# Fitting a nanobody to ubiquitin-conjugating enzyme E2 C

This site on ubiquitin-conjugating enzyme E2 C mixes oily side chains with charged groups and glycine-rich loops. A binder has to cover nonpolar surface while leaving polar groups a partner or access to water.

Target sequence: MASPNRNPAATSVAVASKGAEPSGGAARGPVGKRLQQELVTLMMSGDKGISAFPESGNLFKWVGTTHGAAGTVYEDLRYKLSLEFPSGYPYNAPTVKFLTPCYHPNVDTQGNICLDILKDKWTAVYDVRTILLSIQSLLGEPNVDSPLNTHAAELWKNPTAFKKYLQETYSKQVSSQEP

Starting nanobody sequence: QVQLVESGGGLVQAGGSLRLSCAASGRSFRVFLMGWYRQAPGKQRELVAAIISSGLIRYGDFVKGRFTISRGNAKNTVYLQMNSLSVEDTAVYYCAALVEEDDDDDDDDDDVYLYWGQGTQVTVSS

In silico complex, binder last:
């Protein structure tokens, strides 16, 4: 007997039984529709190197992926991100953090990202696709004038050295990532 | 209210194939995403394959071309063809659907629901 469940986005308290159980809709109203539309838009866009999905079934918590763009020192590197949507979304920005350790002038050791559209320049017309594209762009074009990681900002001045250090640390940090 | 009906799981030897099916039924709904997730004991549920209303398809990274999701001729029916199965594919496979149900008359957008099937066990023996 499998009682799988689950924690789908629905808010039902009593696990309904067989097959699909309508649960009353944790994503009711405009925020649920907005997130549904964003998921479709992201899947339809075909943007290479970005994706996101509510991988645990919680519509308010997605896992995103971004790849470094070709021609940047991050080329071929893959990063996972968490996106957590507040109750006031889209009028409030989601919380976005790297889950994969990311060596970058604007990312700290806890995965926090310094990017203006996630803070004071957030506007409700932005969406997950815009966020992921902006982070992908940030990887290749950091803001070195106000870094979260001063070592990375300084090393950025020498792209060959930066790339070498990045690849060495990525291999170690990603392959040795443990709880 | 929507109900997902799954079938096709079972026991199969490594290297073998299985075909899962899922159909969504109910009143006053539109499916815009259907697919499968799987969960092995002690692990988180993970995406296997999904198809959205436009026909675009997303596979989990571990699929690596071995599985194919497709729509059936019957409305709101999807199939998952699983080939080259290995013991690592052993899990409960859940059909999932994101659906829009008709508006209440409170002039909001349609409510969006994520429905799950009951799950079907796939066991791959070596």
């Amino acid at each position: 007997m499998a009682s799988p469940n689950r924690n789908p986005a629905a808010t039902s308290v009593a696990v309904a039984s067989k097959g699909a159980e309508p649960s009353g809709g944790a994503a009711r109203g405009p925020v649920g529709k907005r997130l549904q539309q964003e998921l479709v838009t992201l899947m339809m866009s075909g943007d290479k190197g970005i994706s996101a999905f509510p991988e645990s079934g919680n519509l308010f918590k997605w896992v995103g992926t971004t790849h470094g763009a070709a021609g940047t020192v991050y080329e071929d590197l893959r990063y996972k991100l968490s996106l957590e949507f507040p109750s006031g979304y889209p009028y409030n920005a989601p919380t976005v953090k790297f889950l994969t350790p990311c060596y970058h002038p604007n990312v700290d050791t806890q995965g926090n990202i310094c990017l203006d559209i996630l803070k004071d320049k957030w506007t409700a017309v932005y969406d997950v696709r815009t966020i992921l594209l902006s982070i992908q762009s940030l990887l290749g074009e950091p803001n070195v004038d106000s870094p979260l990681n001063t070592h990375a900002a300084e090393l950025w001045k020498n792209p060959t050295a930066f790339k070498k250090y990045l690849q060495e640390t990525y291999s170690k940090q990603v392959s040795s990532q443990e709880p | 209210q929507v109900q997902l009906v799954e079938s096709g799981g079972g026991l199969v030897q490594a290297g073998g194939s299985l075909r899962l099916s899922c159909a969504a039924s109910g009143r006053s709904f539109r499916v815009f995403l259907m697919g499968w997730y799987r969960q092995a004991p002690g692990k988180q549920r993970e995406l296997v394959a999904a198809i959205i209303s436009s026909g675009l398809i997303r596979y989990g990274d571990f699929v690596k071309g071995r599985f194919t999701i497709s729509r059936g001729n019957a409305k709101n029916t999807v199939y998952l063809q699983m080939n080259s199965l290995s013991v690592e594919d052993t899990a409960v496979y859940y059909c999932a659907a994101l659906v829009e149900e008709d508006d209440d008359d409170d002039d909001d957008d349609d409510d969006v629901y994520l429905y799950w099937g009951q799950g079907t066990q796939v066991t791959v023996s070596s």

All structures and outcomes here are computed predictions, not laboratory measurements. Numbering runs sequentially along each chain, without an antibody scheme. Mutations are always in the binder, whose variable loops are CDR1, CDR2 and CDR3, and each step is compared with the best design so far.

## Step 1

Q: What follows from I to F at position 52, R to F at position 58 and L to F at position 114?

A: Predicted binding is much stronger, and all three mutations are kept. The pose shifts. In CDR2, F52 meets target L39, M43 and F53, where isoleucine meets V40 and M43. Binder F58 rests on target M43 and F53, which arginine only grazes. In CDR3, F114 extends leucine's contact with target G57 to P54 and L59. The rings probably bury more nonpolar surface, though none can be credited individually.

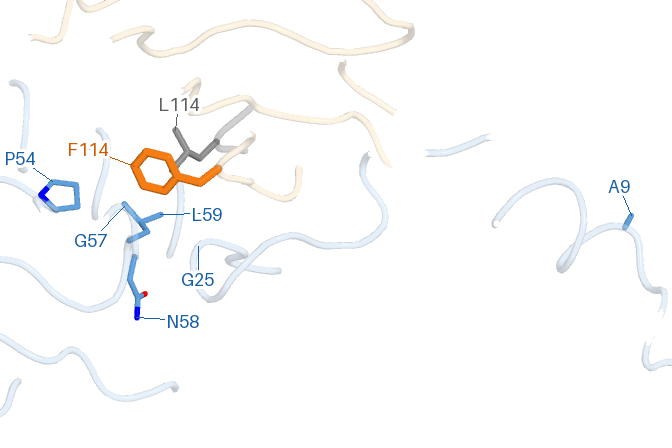
L to F at position 114 near target P54, G57 and L59, with the old side chain gray, the new one orange and target residues blue. Each close-up shows one of several predicted models, with close polar atoms joined by dashes; a bond that most other predictions lack is treated as absent in the text.

## Step 2

Q: How does F to N at position 114 fare?

A: Predicted affinity is much lower, so F114 stays. The variant has no reliable placement on the target. A small polar amide is probably a poor substitute for a ring against target P54, G57 and L59.

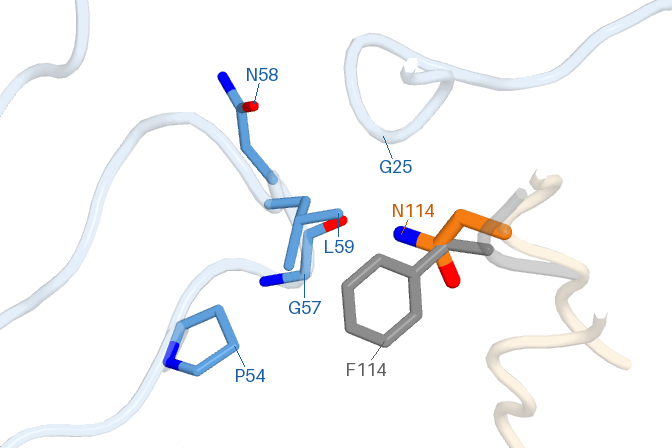
F to N at position 114, overlaid on the earlier pose, near target P54, G57 and L59.

## Step 3

Q: What about L to Q at position 33, E to A at position 100 and D to P at position 109?

A: The predicted effect is strongly negative, with no dependable pose, and the set is dropped. Beforehand, binder L33 touches target F53, while binder E100 forms a salt bridge with target K33 and a hydrogen bond with Q36. Binder D109 has no steady partner, but proline could constrain CDR3. Any of these changes may contribute.

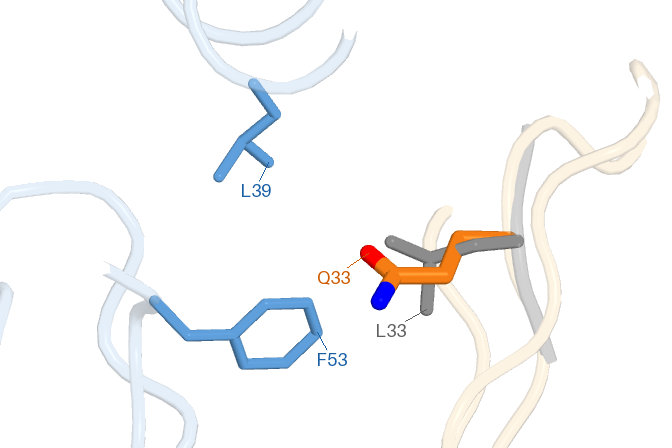
L to Q at position 33, overlaid on the earlier pose, near target L39 and F53.

## Step 4

Q: What does L to Y at position 98 do?

A: Predicted binding is far weaker, so L98 remains. This CDR3 leucine only brushes target Q36 and L59, yet the variant cannot be placed confidently. Tyrosine may be too bulky for the space.

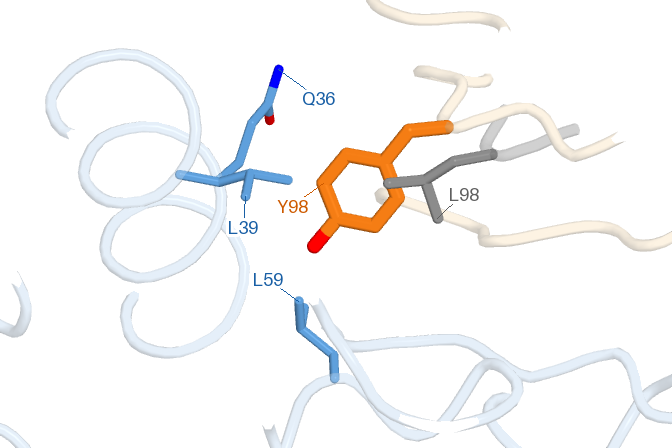
L to Y at position 98 near target Q36, L39 and L59.

## Step 5

Q: What comes of F to V at position 32?

A: Predicted affinity is higher, and V32 is carried forward. This CDR1 position keeps its contact with target Q36 but gives up V40 as the pose shifts. The smaller side chain may let the rest of the interface settle better.

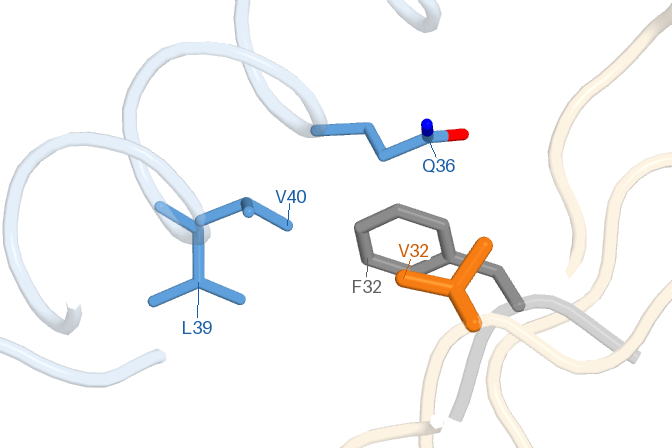
F to V at position 32 near target Q36, L39 and V40.

## Step 6

Q: How do F to Y at position 58, D to E at position 107 and V to K at position 112 fare together?

A: Predicted binding is much weaker, no reliable pose emerges, and none is kept. Binder V112 lies against target G32 and shares a backbone hydrogen bond with A27, so lysine would bring positive charge near target K33. Tyrosine adds a hydroxyl to the ring covering target M43 and F53. Either could be costly, and binder D107, despite lacking steady contacts, cannot be ruled out.

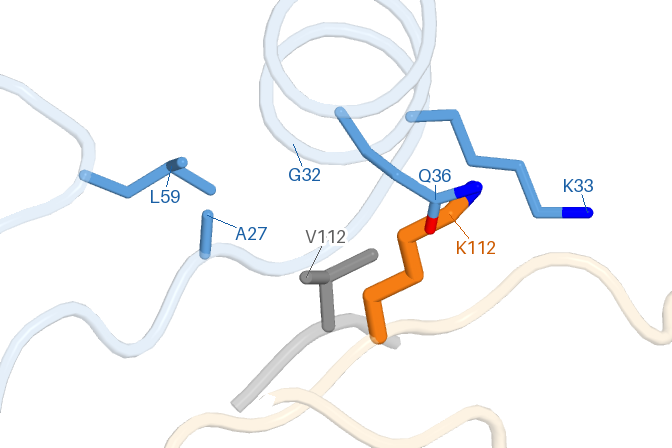
V to K at position 112, overlaid on the earlier pose, near target A27, G32 and K33.

## Step 7

Q: What is the effect of L to I at position 98?

A: The predicted effect is strongly negative, and leucine stays. Both isomers graze target L39, and isoleucine also grazes P54 and L59. As the pose shifts, binder framework residue Y37 trades target E55 and G57 for F53, and binder L47 loses target E55. Branching nearer the backbone may alter how the framework sits.

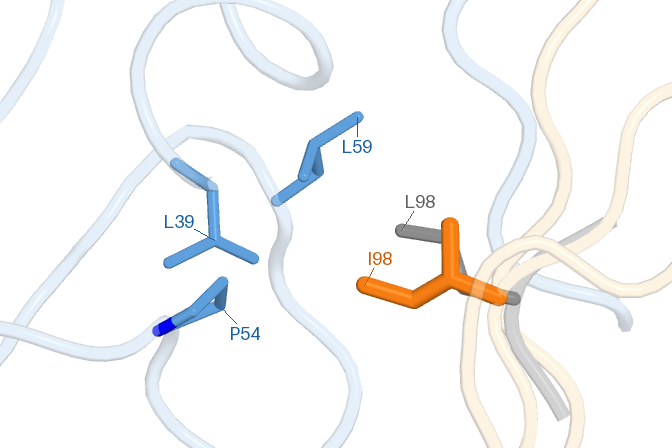
L to I at position 98 near target L39, P54 and L59.

## Step 8

Q: What follows from A to P at position 50 with D to N at position 111?

A: Predicted affinity is far lower, without a trustworthy pose, and both are discarded. Binder A50 sits against target F53, while binder D111 touches target R28 and hydrogen-bonds to the G29 backbone. Proline may distort the binder's backbone, and asparagine removes a negative charge beside an arginine, but their effects cannot be separated.

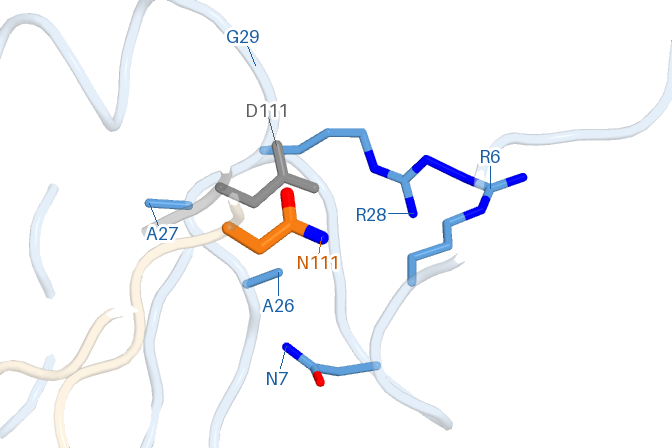
D to N at position 111 near target A27, R28 and G29.

## Step 9

Q: What about A to V at position 50 with Y to F at position 115?

A: Predicted binding is much weaker, so neither is retained. Valine still touches target F53, while position 115 loses its faint contact with target P22. In the shifted pose, binder L56 leaves target M44, and binder D111 leaves target R28 and G29. Extra bulk at position 50 is one possible cause.

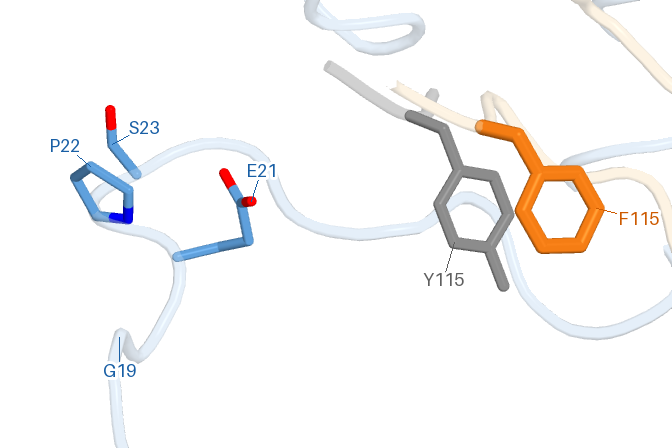
Y to F at position 115 near target E21, P22 and S23.

## Step 10

Q: What do F to H at position 58 and E to T at position 100 do?

A: The predicted effect is positive, and both are kept. The pose shifts, and binder H58 gives up target M43, stays on F53 and gains a hydrogen bond to E55. Position 100 loses its salt bridge with target K33 and now only skims Q36. Histidine's polar ring plausibly suits neighboring aromatic and acidic residues, though threonine may share the credit.

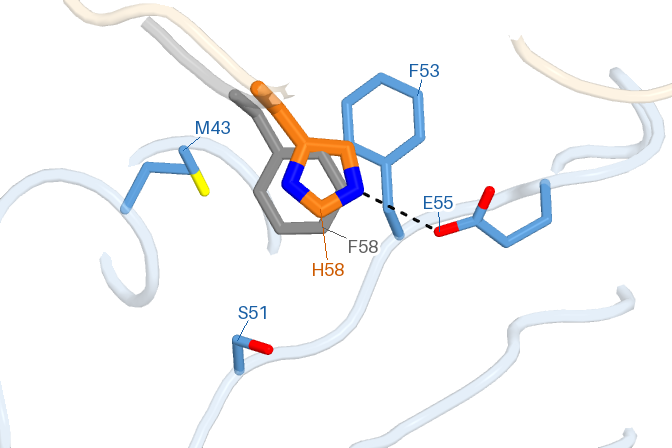
F to H at position 58 near target M43, F53 and E55.

## Step 11

Q: How does F to G at position 114 fare alongside Y to G at position 115?

A: Predicted affinity is much lower, the pose is uncertain, and both are dropped. Binder Y115 has no steady contact, whereas F114 covers target P54, G57 and L59. Paired glycines remove that cover and probably loosen CDR3.

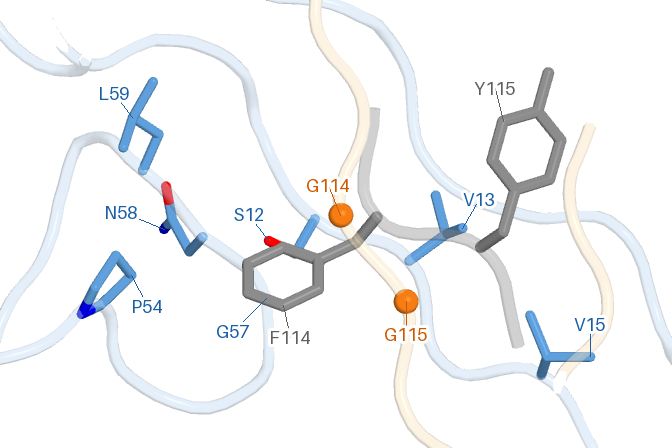
F to G at position 114 and Y to G at position 115, with target P54, G57 and L59.

## Step 12

Q: What comes of H to V at position 58?

A: Predicted binding is far weaker, with no reliable placement, so H58 stays. Valine offers neither a ring for target F53 nor a side-chain hydrogen bond for target E55, which probably explains the loss.

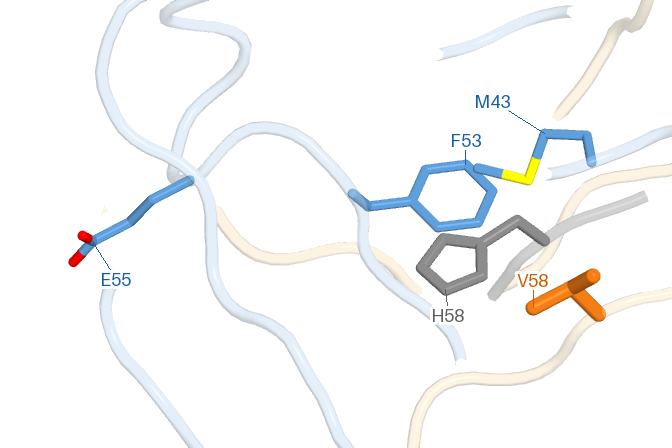
H to V at position 58 near target M43, F53 and E55.

## Step 13

Q: What does F to N at position 114 do in the present design?

A: The predicted effect is again strongly negative, and F114 remains. As in step 2, no convincing pose emerges, suggesting that covering target P54, G57 and L59 still matters after the intervening mutations.

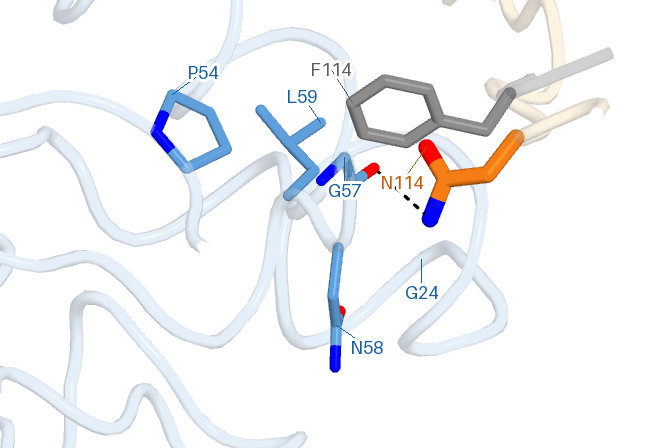
F to N at position 114 near target G24, P54, G57 and L59.

## Step 14

Q: What about F to Q at position 52, L to N at position 98 and F to L at position 114?

A: Predicted affinity is far lower, the pose is unresolved, and the set is discarded. Glutamine replaces a ring lying on target L39, V40, M43 and F53. Asparagine replaces a leucine grazing target Q36 and L39, and position 114 offers less surface to target P54, G57 and L59. The combined loss of nonpolar packing is a likely cause.

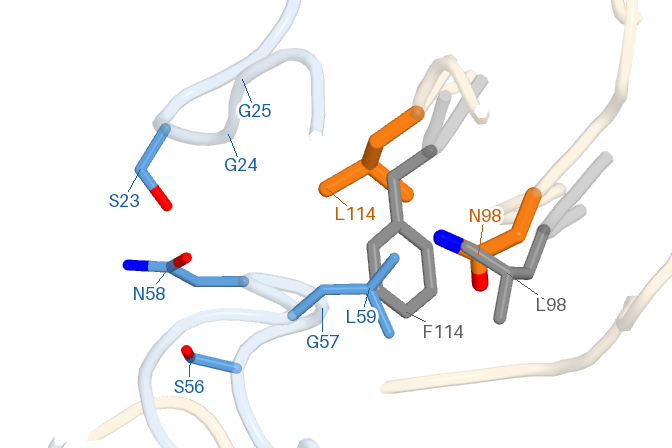
F to L at position 114 and L to N at position 98, with target G57, N58 and L59.

## Step 15

Q: What follows from V to L at position 32, L to M at position 98 and Y to S at position 113?

A: Predicted binding is much weaker, and none is kept. Position 32 still meets target Q36, and methionine at 98 touches it more firmly than leucine does, but position 113 loses target A26. The shifted pose also breaks the hydrogen bond from binder H58 to target E55, and separates binder V112 and F114 from target Q36 and P54, respectively. These scattered losses may add up.

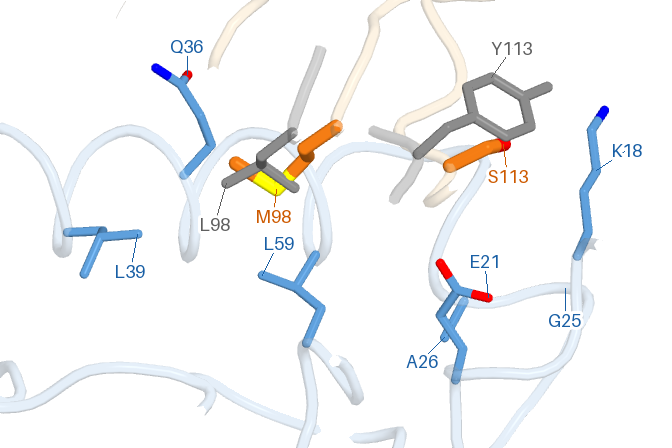
Y to S at position 113 and L to M at position 98, with target A26, Q36 and L39.

## Step 16

Q: How do H to N at position 58, L to V at position 98 and V to A at position 112 fare?

A: The predicted effect is strongly negative, with no dependable pose, so all are dropped. Beforehand, binder H58 engages target F53 and E55, binder L98 skims target Q36 and L39, and binder V112 rests on target G32, Q36 and L59. Shrinking all three may leave gaps.

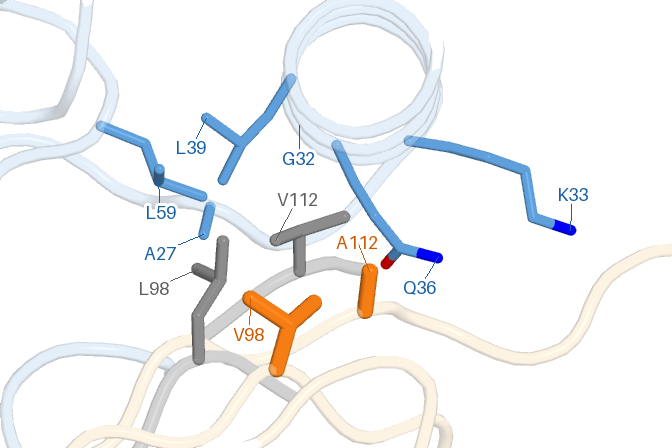
V to A at position 112 and L to V at position 98, with target G32, Q36 and L59.

## Step 17

Q: What is the effect of S to V at position 53?

A: Predicted affinity is essentially unchanged, and serine stays. Although the pose shifts, neither side chain at this CDR2 position steadily touches the target, which may explain the tolerance.

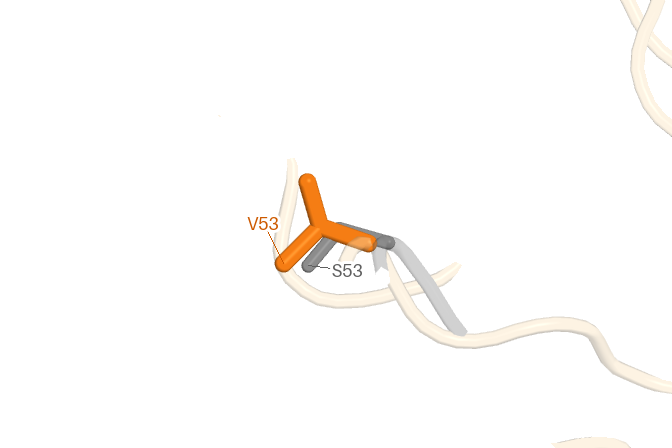
S to V at position 53, with no target residue close enough to draw.

## Step 18

Q: What does V to L at position 32 do alone?

A: Predicted binding is weaker, so V32 remains. Both residues meet target Q36, but the pose moves. Binder L98 gains target Q36, and binder F114 gains target G24 and a backbone hydrogen bond with G25. Meanwhile, binder L33, V112 and F114 lose target F53, Q36 and P54, respectively. Like phenylalanine, leucine may be too large here for the best fit.

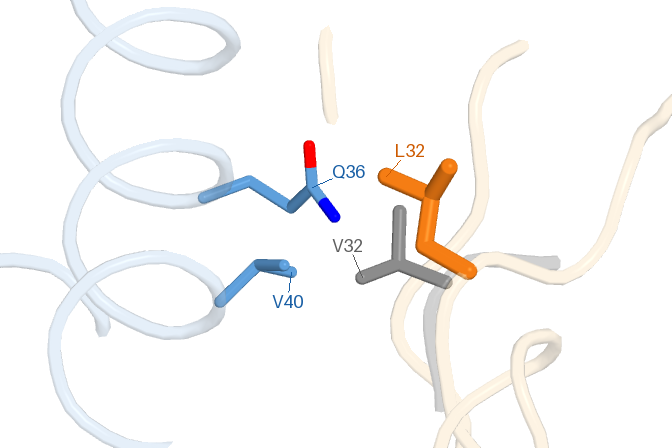
V to L at position 32 near target Q36 and V40.

## What the predictions favor

The best design overall comes from step 10, with far stronger predicted binding than the start. It carries V32, F52, H58, T100 and F114.

Final sequence: QVQLVESGGGLVQAGGSLRLSCAASGRSFRVVLMGWYRQAPGKQRELVAAIFSSGLIHYGDFVKGRFTISRGNAKNTVYLQMNSLSVEDTAVYYCAALVTEDDDDDDDDDDVYFYWGQGTQVTVSS

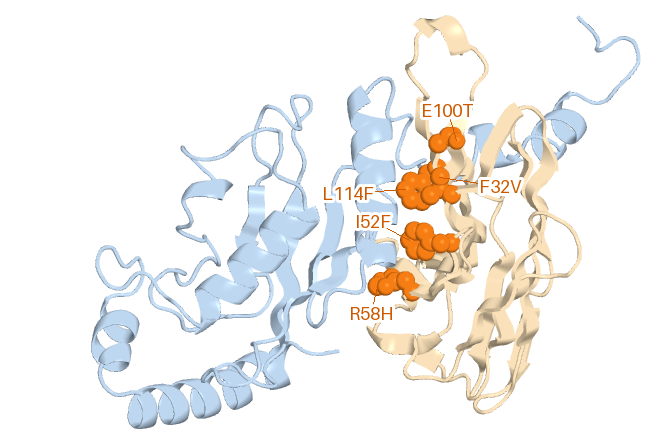
The final complex, with the target pale blue, the binder pale orange and side chains that differ from the start as orange spheres.

The predictions favor surrounding target F53 with binder L33, L47, A50, F52 and H58. A nonpolar ring at position 52 also reaches target L39, V40 and M43, while a hydrogen-bonding ring at 58 serves target E55. Position 114 favors phenylalanine over target P54, G57 and L59.

Around these, binder Y37 lies along target P54 to G57, and binder V112 pairs with the target A27 backbone. Acidic residues meet basic ones, with binder D61 at target R78 and K80 and binder D111 at target R28. The salt bridge to target K33 appears dispensable.

Shape matters too: the predictions prefer compact valine at binder position 32 and leucine at 98, where even isoleucine is costly. They disfavor removing the rings at 58 and 114 and, on evidence from combined mutations only, replacing binder A50, F52 or V112.